Interviewer: Which surface of the target does this binder cover?

Designer: An exposed strand and the neighbouring helix on nucleoside-triphosphatase ENT58_04365, from the TACK group. All structures and binding effects here are computed, not measured.

Interviewer: The target sequence is: MIIAITGRPGIGKSTVCLKVIDLLRNKGFKVGGVICPEIRECGVRVGFKVLDLISGKEGLLAHVKYSSPFTVGKYFVQLESFESVAIPALEDALNNADVIIFDEIGPMELKSKKVLDLLSFISNNVNKPLLIVVHWKIGSSIRNIISGDYQIFEVTFENRNTLPMLIFKLIVGGLKNGLA

The starting minibinder, 67 residues long, is: MRIRMTPAGRRVFERVYRRLRARDPAFAERFAANFEAISRHVLGPLSEETARALSQSFLAEFREERQ

Here is the predicted structure of the unmutated complex.
Amino acid sequence: MIIAITGRPGIGKSTVCLKVIDLLRNKGFKVGGVICPEIRECGVRVGFKVLDLISGKEGLLAHVKYSSPFTVGKYFVQLESFESVAIPALEDALNNADVIIFDEIGPMELKSKKVLDLLSFISNNVNKPLLIVVHWKIGSSIRNIISGDYQIFEVTFENRNTLPMLIFKLIVGGLKNGLA
Amino acid sequence: MRIRMTPAGRRVFERVYRRLRARDPAFAERFAANFEAISRHVLGPLSEETARALSQSFLAEFREERQ
């Protein structure tokens, strides 16, 4: 089962995703994969990190410093650092998690062919729930990246407080279908 | 009706709906209403896999309410 979350910048896509993670963990499920939180200095966003949800390892995804050949807006993408955390995180999740998370498929993460190829492999070959957060400009175009069947949800002001429980129920229902 | 589903998703929904309606028509209508509510948040039709997962969650609720 593949569930995608999309919506406008700042609508709360990652908050919905984090609430689903919390609901799953509180139910006793092992949650793996990656999230990409902001890095802030004195209230100003200066970059993004990558976090392995199983090990707690962190790395740099992008930063306004540390020049690189790969840019998105004012940020230089740190491909080697990103891949060094994200690839092992996804491999560990593949073997050891009940549910796999990827937050976000976006312009920065798209610079890594290795991460995208592994995510595509997981979507085609793994009978585990996969929850992905998708950048709003990508939206339903995730078909170009994810080749398995998926359901895509749009986060809005009206639904962002109700979506976490709905998505949680879908994931749990999908896990029960795997047991039957 | 107004719930967009793939043909396979609709077959799953209809099968479960008929079973529920035979036992508890009020719960069957809640089941259909929850499918409609979820469909409003989804881009595109509800898939077979989604219909199965939603059905499994609601069937678990149905069993617990009747115990």

How do they meet?

Designer: Binder H41 and L43 pair their backbones with target strand residues E154 and I152. Binder I38, V42 and L54 cover a hydrophobic patch formed by target F153, L166 and L170.

Interviewer: The first swap in the binder is E49I, in helix 3. The glutamate touches target M1 and hydrogen-bonds to its backbone. What happens?

Designer: It ranks about the same, so the start remains the working design. Isoleucine touches target M1 and D149, perhaps offsetting the lost hydrogen bond and some contacts lost elsewhere.

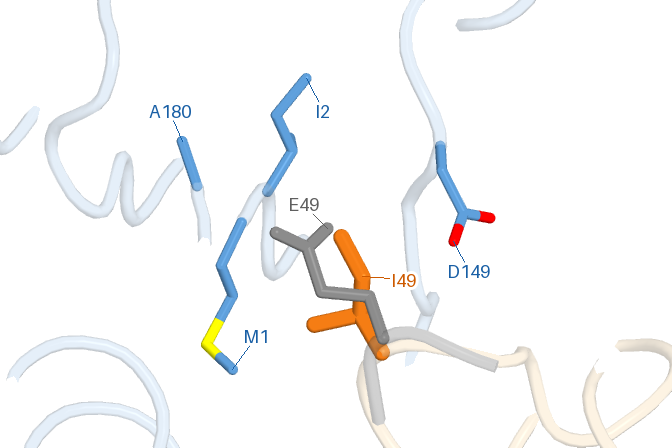
E49I near target M1 and D149, with the old side chain gray, the new one orange and target residues blue. Throughout, dashed lines are the polar contacts of just the one model drawn; the text goes by what most predictions agree on, which may be fewer bonds.

Interviewer: What about P45S+L54Q? The loop proline's backbone bonds to target Q151, and the helix 3 leucine rests against target L170.

Designer: That variant is predicted to bind far worse. No reliable pose emerges. A polar glutamine may suit the hydrophobic patch badly, or serine may loosen the loop.

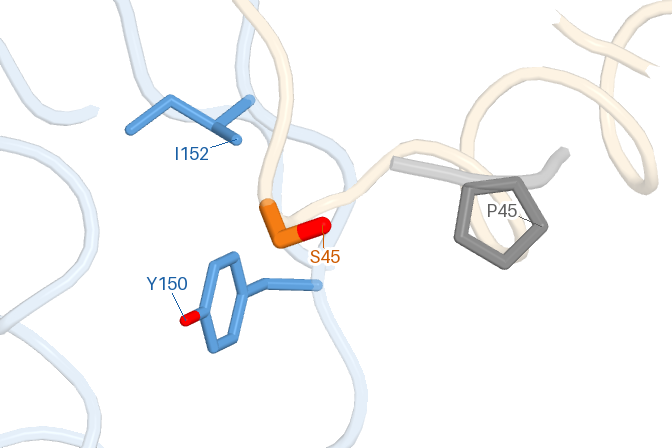
P45S, overlaid on the working design's pose, near target Y150 and I152.

Interviewer: And P45H+T50H? Besides the same proline, this replaces a helix 3 threonine that bonds to target Q151 and touches L170.

Designer: It ranks far worse. Its placement is uncertain, so crowding by the histidine rings is only a guess.

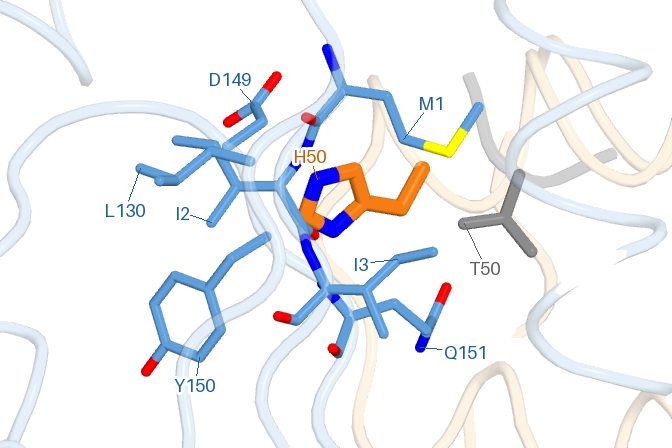
T50H, overlaid on the working design's pose, near target M1, Y150 and Q151.

Interviewer: The next step is H41L+A53Y. The helix 2 histidine bonds to target N159 and touches L163, while the helix 3 alanine faces target G173.

Designer: This is a far poorer predicted binder, with no dependable pose. Leucine cannot make the side-chain hydrogen bond, and tyrosine may be too bulky; either could matter.

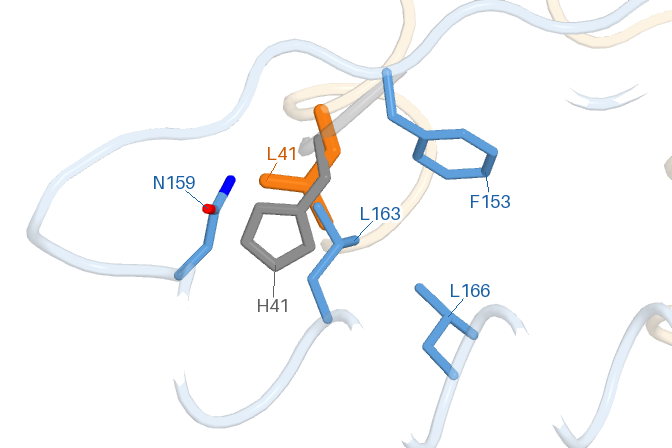
H41L among target F153, N159, L163 and L166.

Interviewer: How does G44Q+F58L fare? The loop glycine grazes target Q151, and the helix 3 phenylalanine has no lasting target contact.

Designer: It ranks better and becomes the working design. The glutamine lies against target I152 and bonds through its backbone to Q151, while the leucine makes no consistent contact. A closer grip on the strand may explain the gain, though neither swap is tested alone.

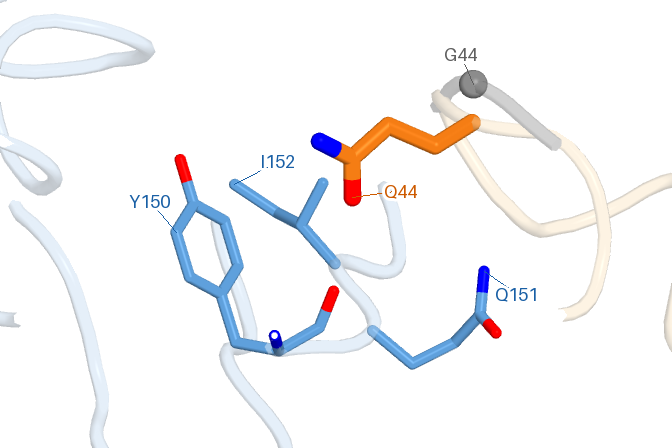
G44Q beside target Y150, Q151 and I152.

Interviewer: Then comes L46Q, at a loop leucine that only brushes target Q151.

Designer: It is expected to reduce affinity greatly, and the binder has no clear placement. So faint a contact doesn't explain that; perhaps the leucine supports the loop from within the binder.

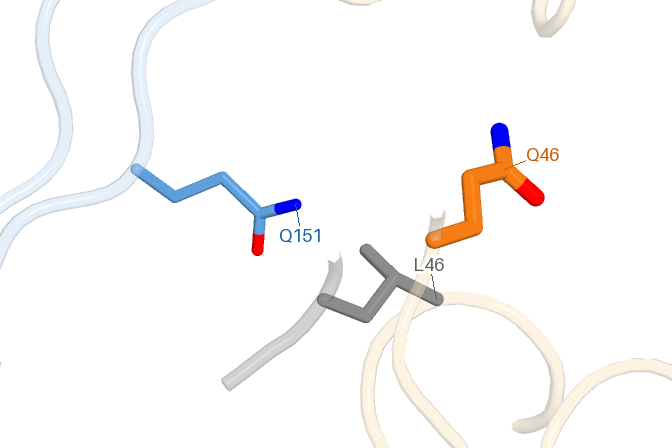
L46Q near target Q151.

Interviewer: What of T50L+A60R, both in helix 3? The threonine contacts target Q151 and L170, and the alanine just reaches target K176.

Designer: The pair ranks far worse. Without a trustworthy pose, I can only suggest the loss of threonine's hydrogen bond, or repulsion between arginine and the target lysine.

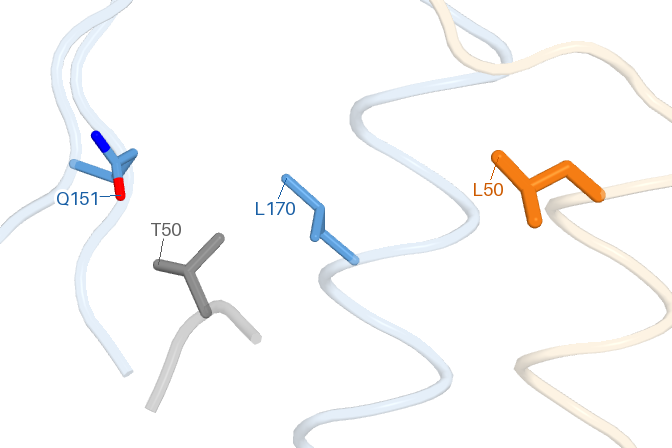
T50L, overlaid on the working design's pose, near target Q151 and L170.

Interviewer: And H41F+S57D? The histidine bonds to target N159 and touches F153 and L163. The helix 3 serine bonds to the backbone of target K169.

Designer: It is predicted to bind worse, and its pose is unresolved. Both swaps remove side-chain hydrogen-bond donors, which may be the cost.

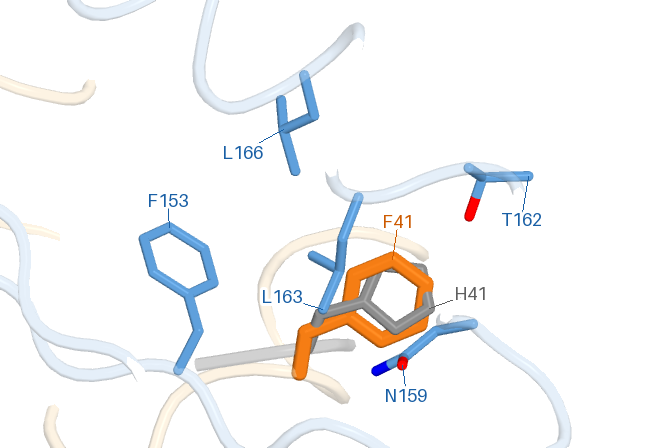
H41F among target F153, N159, T162 and L163.

Interviewer: Next is V42L, where the loop valine sits against target Q151 and F153.

Designer: This is a far better predicted binder, and it becomes the working design. Leucine touches the same residues, probably filling the space more fully. Nearby, binder Q44 now bonds to target Q151 through its side chain instead of its backbone, and binder S47 settles against that same residue.

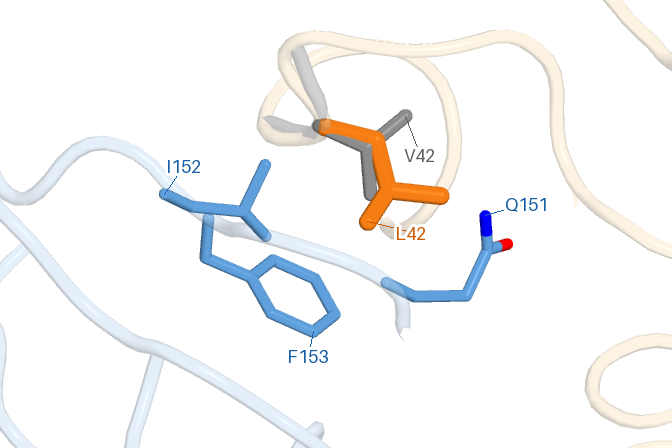
V42L beside target Q151, I152 and F153.

Interviewer: What about I38M+L42A? The helix 2 isoleucine covers target F153, L166 and L170, and the leucine meets target Q151 and F153.

Designer: It ranks better, and both swaps carry forward. Methionine keeps the isoleucine's partners, while alanine touches only target F153. A flexible methionine may fit the patch more closely beside a small neighbour, but their contributions can't be separated.

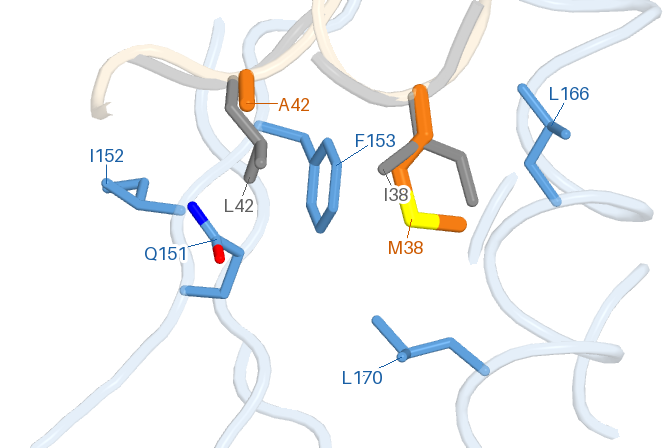
I38M+L42A with target Q151, F153, L166 and L170.

Interviewer: Now A53M+E61R, in helix 3. The alanine lies against target G173, and the glutamate forms a salt bridge with target K169.

Designer: Together they are expected to reduce affinity. Methionine reaches target M1, L170, G173 and G174, but arginine finds no stable partner. Losing the salt bridge plausibly outweighs the extra packing.

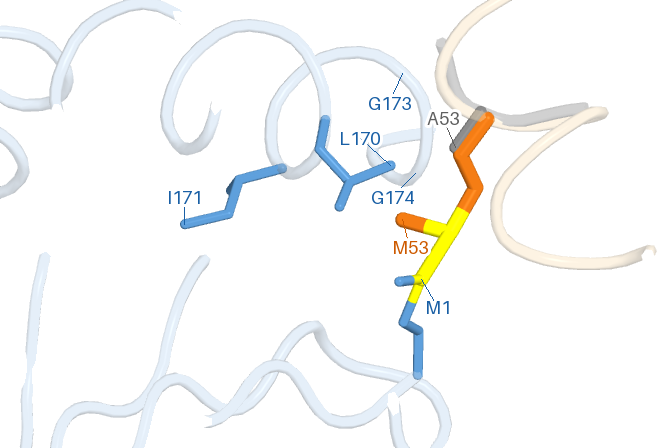
A53M among target M1, L170, G173 and G174.

Interviewer: How about M38Q+L46A? The methionine covers target F153, L166 and L170, and the leucine skims target Q151.

Designer: That ranks far worse. Glutamine keeps target F153 and L166 but loses L170, and alanine still skims Q151. Backbone bonds from binder H41 and S47 also disappear. Polarity on the patch and a less supported loop may both contribute.

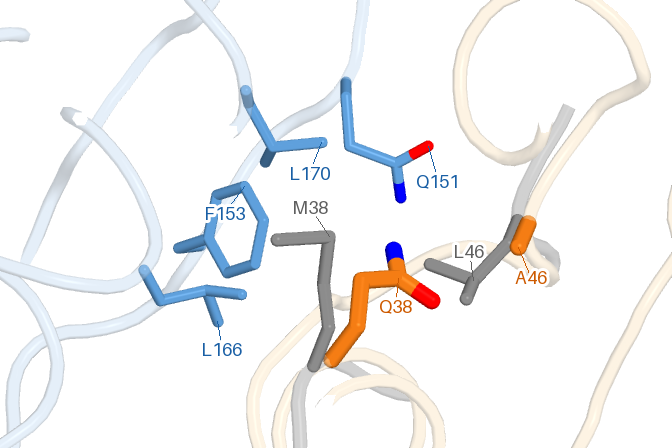
M38Q+L46A with target Q151, F153, L166 and L170.

Interviewer: And L58D? This helix 3 leucine makes only glancing contact with target K169.

Designer: It is predicted to bind far worse. Aspartate hardly engages the lysine either, the pose shifts, and binder N34 loses its hydrogen bond to target K169. A charge here probably disturbs the binder's own packing.

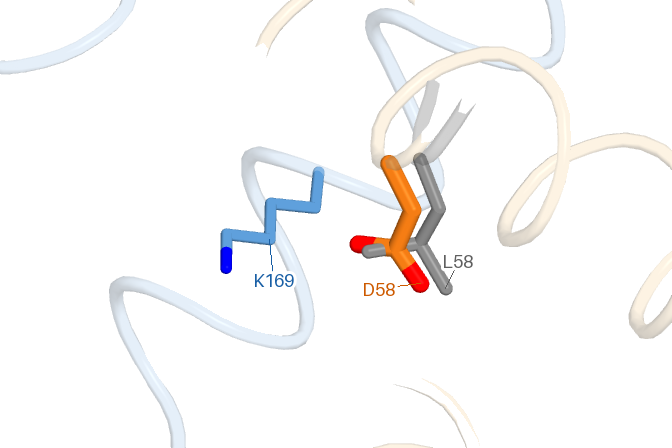
L58D near target K169.

Interviewer: The next step is A42L+E49R. The alanine touches target F153, and the glutamate touches target M1.

Designer: The result is a far poorer predicted binder. Leucine regains target Q151 and arginine still touches target M1, so the contacts offer little explanation. The charge reversal may hurt, or leucine may suit binder M38 less well than it suits I38.

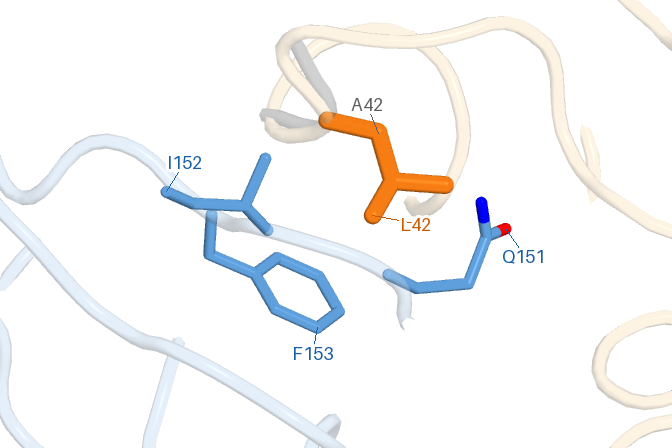
A42L beside target Q151, I152 and F153.

Interviewer: What does L46S do, at the loop leucine that grazes target Q151?

Designer: It ranks far worse. Serine hydrogen-bonds to target Q151, but binder P45, S47 and T50 all lose their bonds to it. Despite some new contacts elsewhere, this suggests the leucine holds the loop in shape.

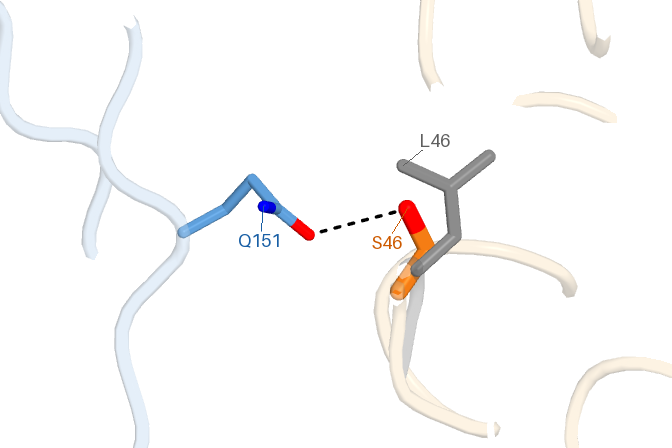
L46S near target Q151.

Interviewer: And A42E+Q44N? The alanine meets target F153, while the glutamine touches target I152 and bonds through its backbone to Q151.

Designer: They are expected to reduce affinity sharply, and no convincing pose appears. A charge beside target F153 may be unfavourable, and asparagine may be too short to keep the packing.

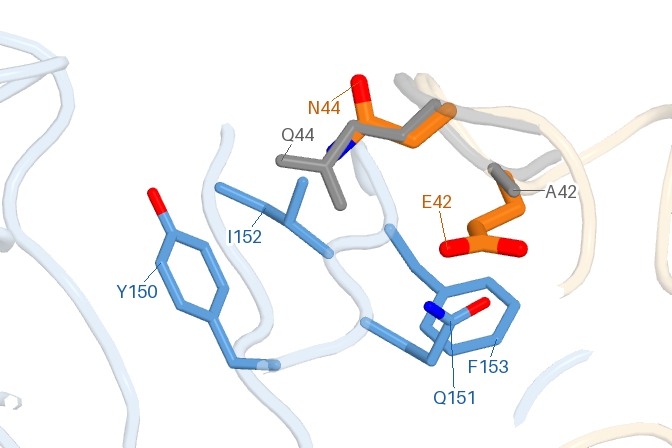
A42E+Q44N with target Y150, Q151, I152 and F153.

Interviewer: Which design comes out best overall?

Designer: The one carrying I38M+V42A+G44Q+F58L relative to the start. It ranks far better than the start, and its interface is predicted with confidence.

Its sequence is: MRIRMTPAGRRVFERVYRRLRARDPAFAERFAANFEAMSRHALQPLSEETARALSQSLLAEFREERQ

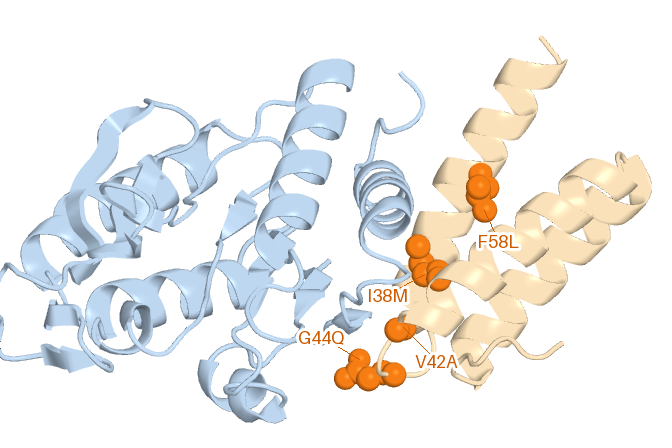
The whole final complex, with the target pale blue, the binder pale orange and side chains that differ from the start as orange spheres.

Interviewer: So what does this target want from a binder?

Designer: The predictions favor hydrophobic cover over target F153, L166 and L170. At binder positions 38 and 42, methionine with alanine ranks best, followed by isoleucine with leucine. Along the target strand, they favor backbone pairing by binder H41 and L43, with binder Q44, P45, S47 and T50 bonding to target Q151.

The best model also keeps polar partners around the patch: binder H41 for target N159, and binder N34, S57 and E61 for target K169. Binder positions 46 and 58 appear to need hydrophobic side chains such as leucine, although they scarcely meet the target.

The clearest things to avoid are a polar residue at binder 46 and an acid at 58. Less certainly, because those swaps come in pairs, the predictions disfavor polar or charged groups at binder 38, 42 and 54, bulk at 50 and 53, replacing H41 or P45, and reversing the charge at 49 or 61.